User: A glutamine on one helix of my target, a LytTR family transcriptional regulator from Prevotella sp. P2-180, hydrogen-bonds to the backbone of a designed nanobody.

The target is: MQTNISFSTYNEMYIVDCEKVIYLEADDHYTHVHYLTGAHFMVPFGLSEVMSSVDNVLSNDSFLLRLGRKYVVNLRAVFHVNTVKQVLVLSDNHGNSYSLNLPKATLRQLIDIMSEKTAHRQV

The starting nanobody is: QVQLVESGGGLVQPGGRLRLSCAASGFDLEPERMQWYRQSPGTERELVAAIRSYSGKTDYGDSVKGRFTISRDNAKTTVYLEMNSLKPEDTATYYCSAGIVGINYWGRGTQVTVSS

The predicted pose of the binder on its target:
């Protein structure tokens, strides 16, 4: 299914494929878009506005999860969660890794959710 | 840790009004959806209303459209269900639900009884 969202200014259009996203990162009134392909773009819309658009196109079974105010993460890209070091490691399809710093409590709940999803699907 | 607590249920006459509240706590990850479900004995839980956390888009079950309104406060800690023009068939246990990437968390429920 196509899960494209788009953003326009008078002279520009940005088209983001949610299926390609590895993570989004807030930067004031801009959002960094990191693709699984290794491509990196900025869109001139804040993360909350981007997530409002994502929210409209993705189902209740979304693979994009907001982690705090700074990140939205593709759960399919999660490689390693370390609550002690407060690091979330994402892996792309090309052997690159991305380390995100997140609070321990956030990472603990992420582990709990991912464990429940894995157990649910194994039945 | 994660806790959803419903309140505001009670006994009301047909045509009456109630406002349900759901207080959410212990969520370090923001739910993408907050929902109200209801269940009468011998039936499956049915969706009453849902609100999407980021867009604010709402959805309603067909039997409650135009009578019920879901909303939440600016702090995003409480979700409400405004219930107007209540009918005996609205009698049920009402449950608050929070959804995070397909995992649902549930409250204990609050009873609504519509009877003359």
């Amino acid at each position: 299914m196509q899960t494209n969202i788009s953003f326009s200014t008078y002279n520009e259009m940005y088209i983001v494929d949610c299926e390609k996203v590895i993570y989004l990162e807030a930067d004031d009134h801009y959002t960094h878009v990191h693709y699984l392909t290794g491509a990196h773009f900025m869109v001139p819309f804040g993360l909350s506005e981007v997530m409002s658009s994502v929210d409209n196109v993705l189902s209740n079974d979304s693979f994009l999860l907001r982690l705090g105010r700074k990140y939205v993460v593709n759960l399919r890209a999660v490689f390693h969660v370390n609550t002690v070091k407060q690091v979330l490691v994402l892996s792309d399809n090309h052997g690159n890794s991305y380390s995100l710093n997140l609070p321990k409590a956030t990472l603990r709940q992420l582990i709990d959710i991912m464990s429940e999803k894995t157990a649910h699907r194994q039945v | 840790q994660v806790q959803l607590v419903e309140s505001g249920g009670g006994l009301v006459q047909p045509g009456g009004r109630l406002r349900l509240s759901c207080a959410a706590s212990g969520f370090d990850l923001e739910p993408e959806r907050m929902q109200w479900y209801r269940q009468s004995p011998g039936t499956e839980r049915e969706l009453v209303a849902a609100i999407r956390s980021y867009s604010g888009k709402t959805d309603y079950g067909d039997s409650v459209k135009g009578r019920f309104t879901i909303s939440r406060d600016n702090a995003k800690t409480t979700v409400y269900l405004e219930m107007n023009s209540l009918k005996p068939e609205d009698t049920a246990t009402y449950y608050c639900s929070a959804g995070i990437v397909g995992i649902n968390y549930w409250g204990r429920g609050t009873q609504v009884t519509v009877s003359s």

Numbering is sequential along each chain, not an antibody scheme. How do they meet?

Expert: Every structure and outcome here is a computed prediction, with nothing measured in a lab. That glutamine, target Q109, faces CDR1. CDR2 lies against target D55 on another helix, while CDR3 reaches target L65, L75 and K117. Each candidate is compared with the template, the best design so far.

User: Is the variant with E to Q at position 32 a weaker or stronger partner for the target?

Expert: Stronger, the prediction suggests, so it becomes the template. In CDR1, E32 only grazes the target. Q32 rests against target D61 and L65 and hydrogen-bonds to the S62 backbone, while binder R33 gains a salt bridge to D61. Removing a negative charge near target D55 and D61 plausibly helps.

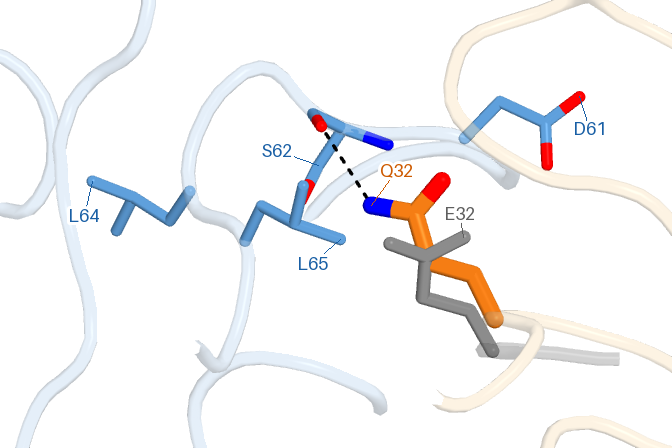
E to Q at position 32 near target D61, S62 and L65, with the old side chain gray, the new one orange and target residues blue. Only one of the repeated predictions is pictured each time, with dashes for its possible hydrogen bonds; some don't hold up in repeat predictions, and the text doesn't count them.

User: What would you expect from D to L at position 28 with V to F at position 101?

Expert: Probably stronger binding, and both edits carry forward. L28 keeps the aspartate's contacts with target A105 and Q109. In CDR3, F101 trades target L65 for F63 while keeping L75 and K117. A larger hydrophobic group may suit that patch, though neither edit is isolated.

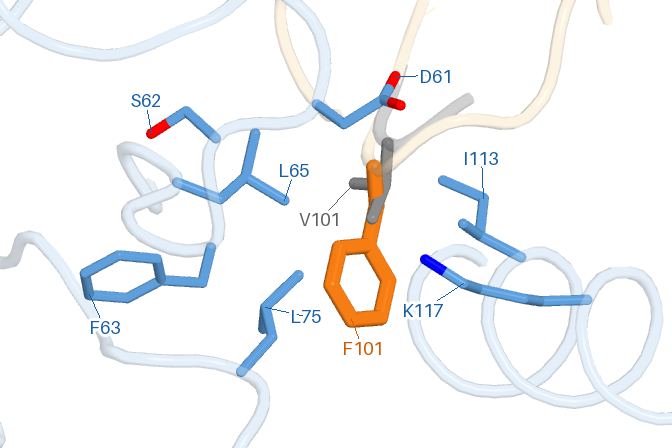
V to F at position 101, with target F63, L65, L75 and K117.

User: Would Y to L at position 54 with G to Y at position 102 make a stronger or weaker candidate?

Expert: Much weaker, as modelled. In CDR2, L54 keeps target M51 and D55 but loses the tyrosine's packing and hydrogen bond with R66. Y102 presses on target D61, which glycine hardly reaches. Either the lost contact or the added bulk could be responsible.

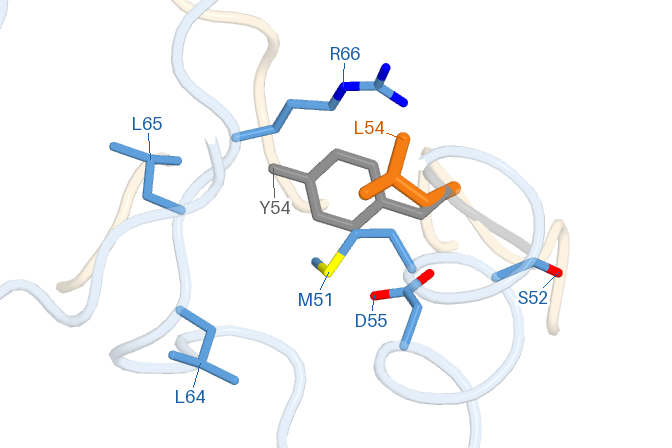
Y to L at position 54, with target M51, D55 and R66.

User: Is the variant with L to I at position 29 and R to Q at position 33 a weaker or stronger partner?

Expert: Stronger in the prediction, and both join the template. I29 retains the leucine's contacts with target L67, Q109, L110 and I113, adding L65 and T106. Q33 touches target N60 as arginine does. Isoleucine's earlier branching may fit this hydrophobic groove between strand and helix better, but Q33 could contribute.

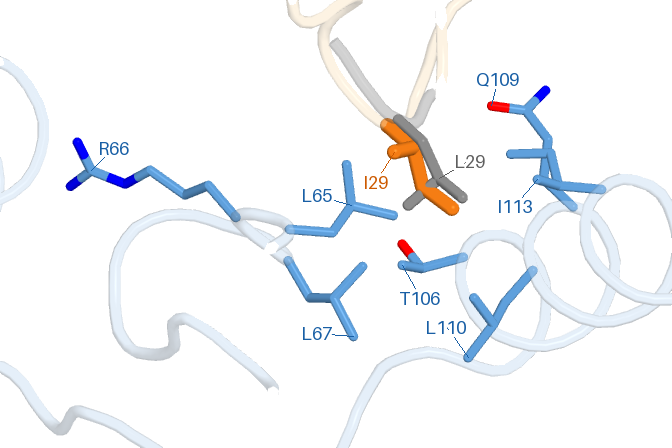
L to I at position 29, with target L65, L67, T106 and I113.

User: What should I to A at position 29 with I to V at position 103 do to binding?

Expert: Probably nothing, so the template stays. A29 keeps only target L65 and its backbone bond to Q109, while V103 still meets target E116 and K117. Binder L28 and E30 gain backbone hydrogen bonds to target G68 and R66, which may offset the emptier groove.

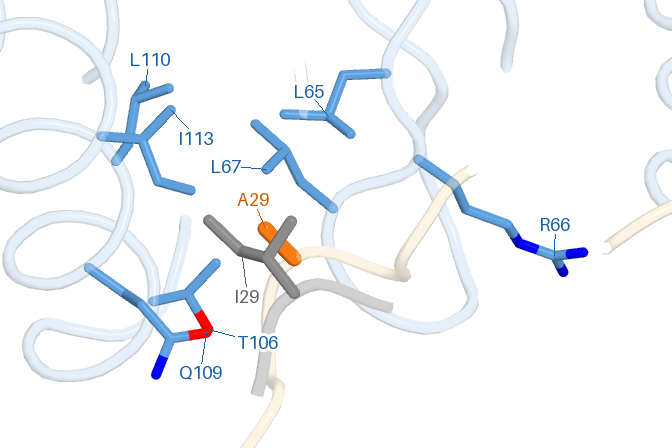
I to A at position 29, with target L65, L67, Q109 and I113.

User: Would Y to S at position 54 with S to D at position 55 be stronger or weaker?

Expert: Neither; it is predicted to be equivalent, and is not kept. S54 gives up the ring's packing but hydrogen-bonds to target D55. The binder's new aspartate leaves target D55 to bond with target S52, and binder R52 bonds to target N56. This polar surface seems to accept alternative networks.

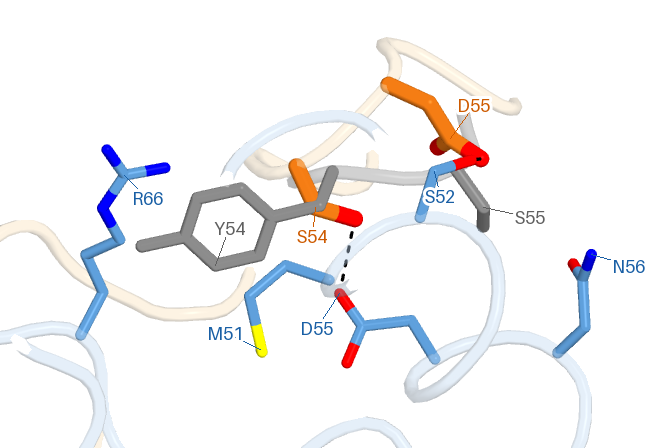
Y to S at position 54 and S to D at position 55, with target S52, D55 and N56.

User: Is the variant with I to L at position 29 and F to V at position 101 a weaker or stronger partner?

Expert: Weaker, the modelling indicates. L29 loses target L65, L67 and T106, and V101 gains L65 but loses F63 and I113. Restoring these starting residues supports the template's pair, without showing which matters more.

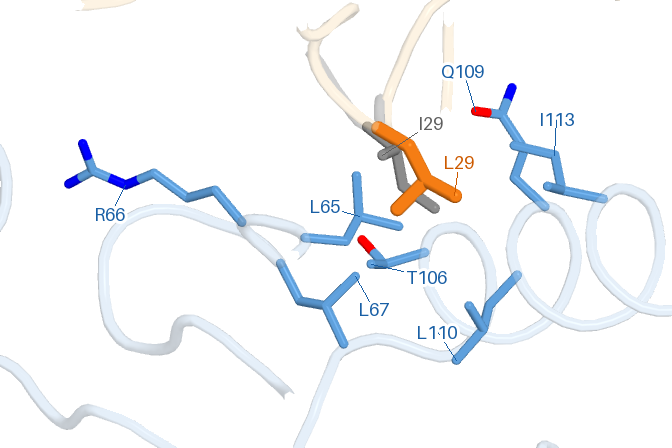
I to L at position 29, with target L65, L67, T106 and L110.

User: What would you expect of L to G at position 28 with Y to F at position 54?

Expert: Probably no change in binding, so the template stands. G28 loses packing on target A105 and Q109, but its backbone bonds to T106 and Q109. F54 preserves the tyrosine's contacts. The leucine side chain looks dispensable here.

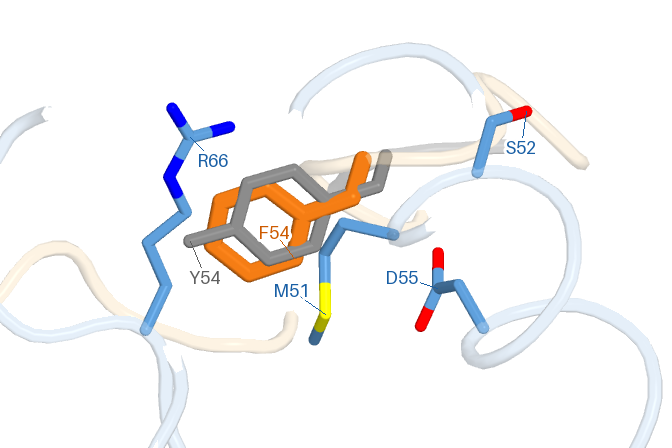
Y to F at position 54, with target M51, D55 and R66.

User: Would F to I at position 27 with I to A at position 29 be stronger or weaker?

Expert: Weaker, by prediction. Either residue at position 27 only brushes target Q109. A29 again vacates most of the groove, with the same new backbone bonds nearby. Since alanine is tolerated alongside V103, F27 might help shape CDR1, but the contacts do not explain the difference.

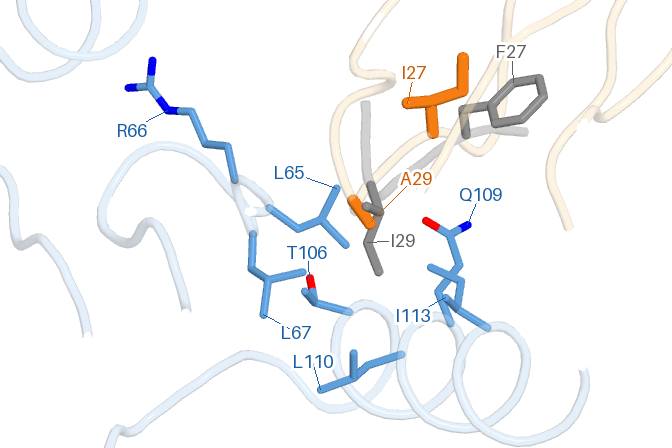
I to A at position 29 and F to I at position 27, with target L65, L67 and Q109.

User: Is the variant with I to P at position 29 and G to E at position 102 a weaker or stronger partner?

Expert: It is predicted to be weaker. P29 loses target T106 and L110 and, lacking a backbone NH, the hydrogen bond to Q109. E102 makes little contact but brings negative charge near target D61, and binder F101 loses its backbone bond to target K117. Either edit could hurt.

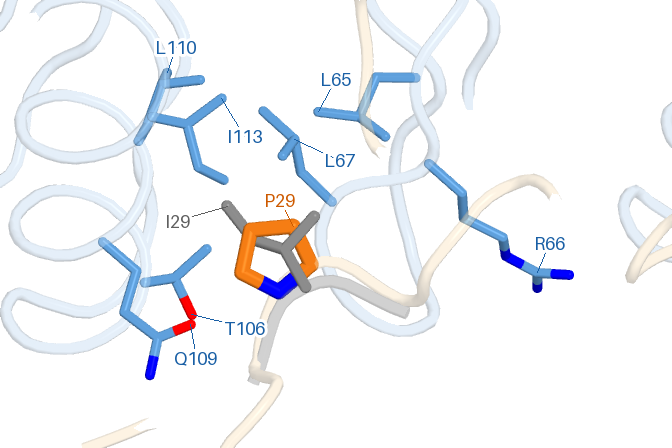
I to P at position 29, with target L65, L67, Q109 and I113.

User: What should I to T at position 29 with I to P at position 100 do to binding?

Expert: Probably weaken it greatly. No reliable pose emerges, so the new contacts are unknown. Both isoleucines touch target L65 and I113 in the template. Threonine would bring a hydroxyl to that greasy surface, and proline might distort CDR3.

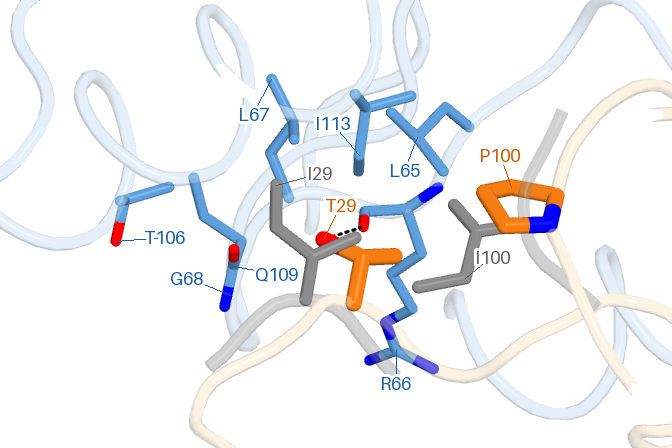
I to T at position 29 and I to P at position 100, with target L65, L67 and I113.

User: Would Q to M at position 32 with I to F at position 100 be stronger or weaker?

Expert: Far weaker in the model, and the pose shifts. M32 makes no lasting contact and cannot reproduce glutamine's bonds to the backbone of target S62 and L64. F100 leaves target I113 for S62 and L75, keeping L65. Binder G26 and L28 also lose their bonds to target Q109. Lost polar anchoring and extra bulk are both plausible causes.

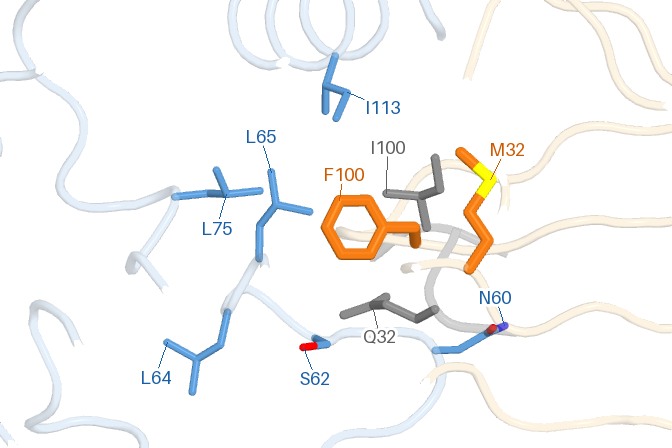
I to F at position 100 and Q to M at position 32, with the old binder laid onto the new pose beside target S62, L64, L65 and L75.

User: Is the variant with G to K at position 56 and I to R at position 103 a weaker or stronger partner?

Expert: Much weaker, it is predicted, with no dependable pose. In the template, G56 skims target D55 and I103 lies against target E116 and K117. Positive charges might seem to suit those acids, but arginine would also approach K117, and CDR2 may need its flexible glycine.

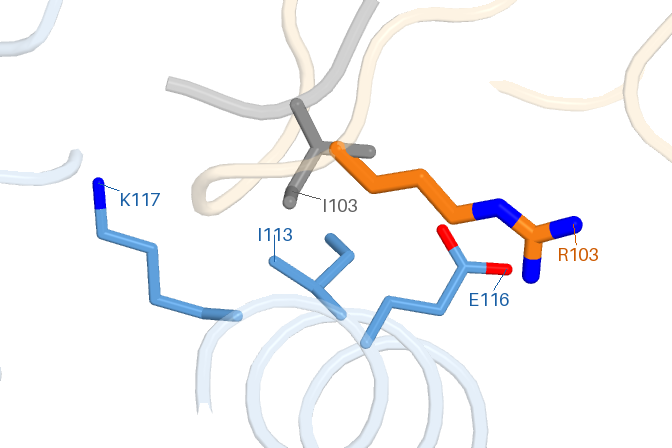
I to R at position 103, laid onto the template's pose beside target I113, E116 and K117.

User: What would you expect from G to N at position 26 with I to E at position 29?

Expert: Probably far weaker binding. Positions 26, 28 and 29 all lose their backbone bonds to target Q109, and E29 touches only target L67 and Q109. A charge is likely costly in this hydrophobic groove, though N26 may also disturb the loop.

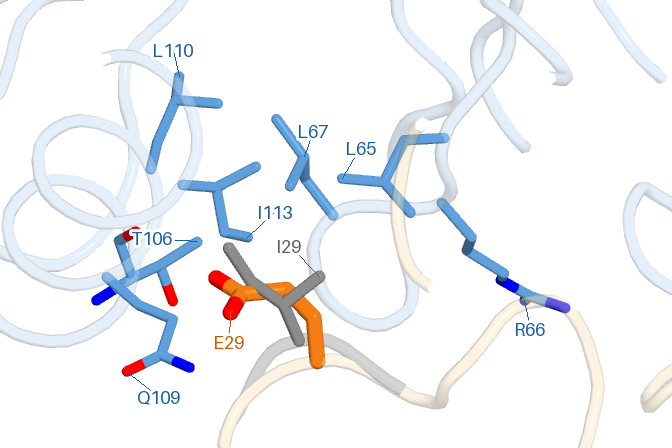
I to E at position 29, with target L67, Q109, L110 and I113.

User: Would Y to F at position 54, alone, be stronger or weaker?

Expert: Neither; it is computed to be equivalent, so tyrosine stays. F54 still lies against target M51, D55 and R66, and its backbone bonds to D55 and now S52. The hydroxyl appears unnecessary.

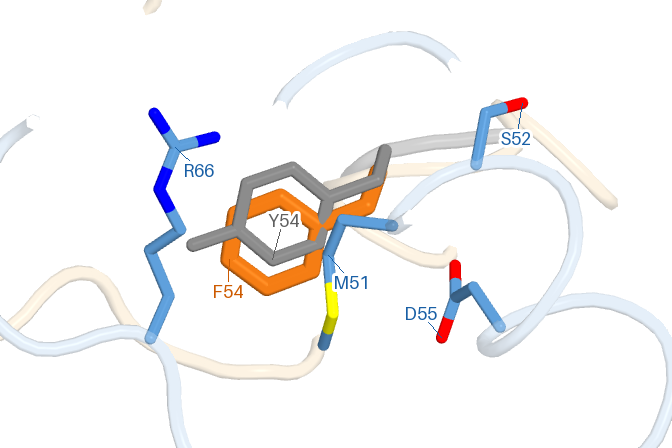
Y to F at position 54, with target M51, S52, D55 and R66.

User: Is the variant with I to N at position 29 and Y to I at position 54 a weaker or stronger partner?

Expert: Far weaker, the prediction says, and it finds no trustworthy placement. Asparagine would put a polar amide among target L65, L67 and L110, while isoleucine removes the ring beside target M51 and R66. Their effects cannot be separated.

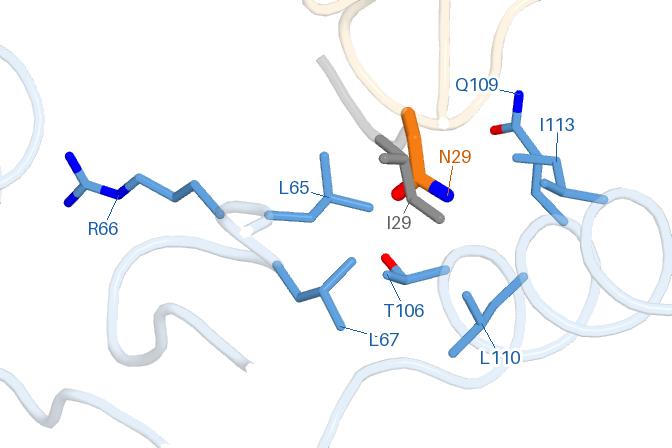
I to N at position 29, with target L65, L67, L110 and I113.

User: What should L to P at position 28 with K to R at position 57 do to binding?

Expert: Probably nothing, and neither is kept. P28 still touches target A105 and Q109. Positions 26 and 28 lose their backbone bonds to Q109, but binder Y105 gains a hydrogen bond there, perhaps compensating. R57, like lysine, scarcely reaches target N56.

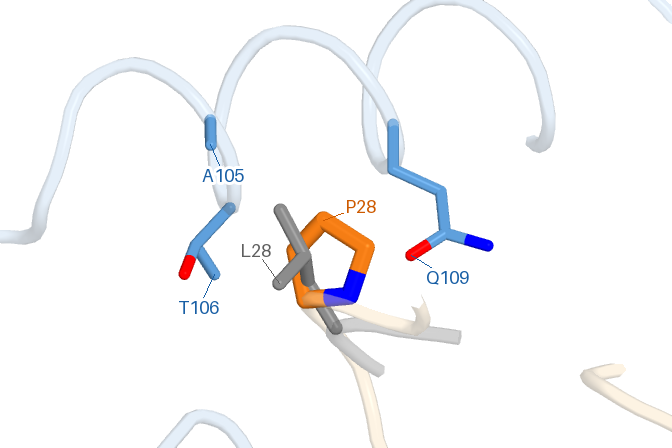
L to P at position 28, with target A105, T106 and Q109.

User: Would G to L at position 56 with F to R at position 101 be stronger or weaker?

Expert: Much weaker, as predicted, with no credible pose. Arginine would replace a ring nestled against target F63, L75 and I113 with a charge near K117. Leucine also removes the CDR2 glycine, so the cause is unresolved.

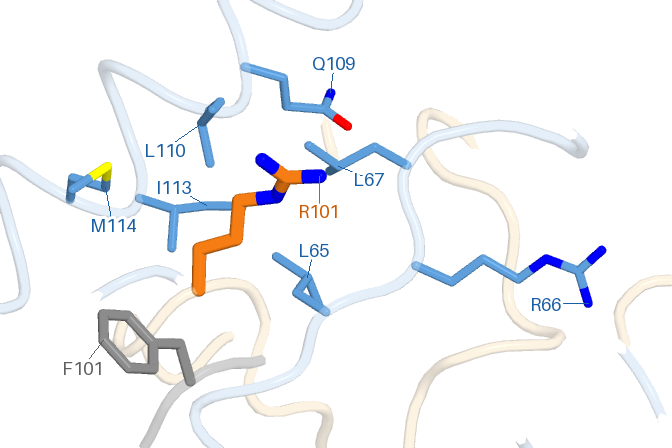
F to R at position 101, laid onto the template's pose with target L65, L67, L110 and I113.

User: Which design comes out best?

Expert: The template carrying L28, I29, Q32, Q33 and F101. It is predicted to bind far better than the start, with a confidently modelled interface.

Its sequence is: QVQLVESGGGLVQPGGRLRLSCAASGFLIEPQQMQWYRQSPGTERELVAAIRSYSGKTDYGDSVKGRFTISRDNAKTTVYLEMNSLKPEDTATYYCSAGIFGINYWGRGTQVTVSS

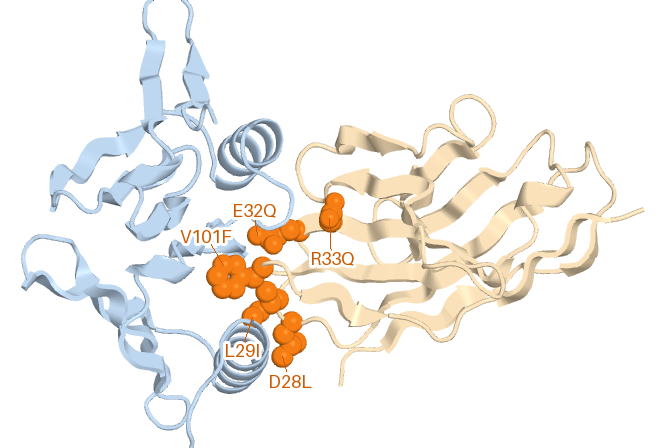
The whole final complex, target pale blue and binder pale orange, with side chains that differ from the start as orange spheres.

User: What does this target want from a binder?

Expert: The predictions favor hydrophobic side chains over target L65, L67, L75, L110 and I113: isoleucine at binder positions 29 and 100, and phenylalanine at 101. They also favor CDR1 backbone bonds to target Q109, and a neutral glutamine at binder position 32 that bonds to the backbone of target S62 and L64.

Binder positions 54 and 55 cover the area around target D55, where either tyrosine or phenylalanine at 54 works, as does a serine and aspartate pair. Position 28 accepts varied side chains, and 103 accepts isoleucine or valine.

The predictions discourage polar or charged residues at 29, proline or phenylalanine at 100, arginine at 101 or 103, branched aliphatic residues at 54, and replacing the glycines at 26, 56 and 102. Each of those warnings comes from paired edits, so none is established individually.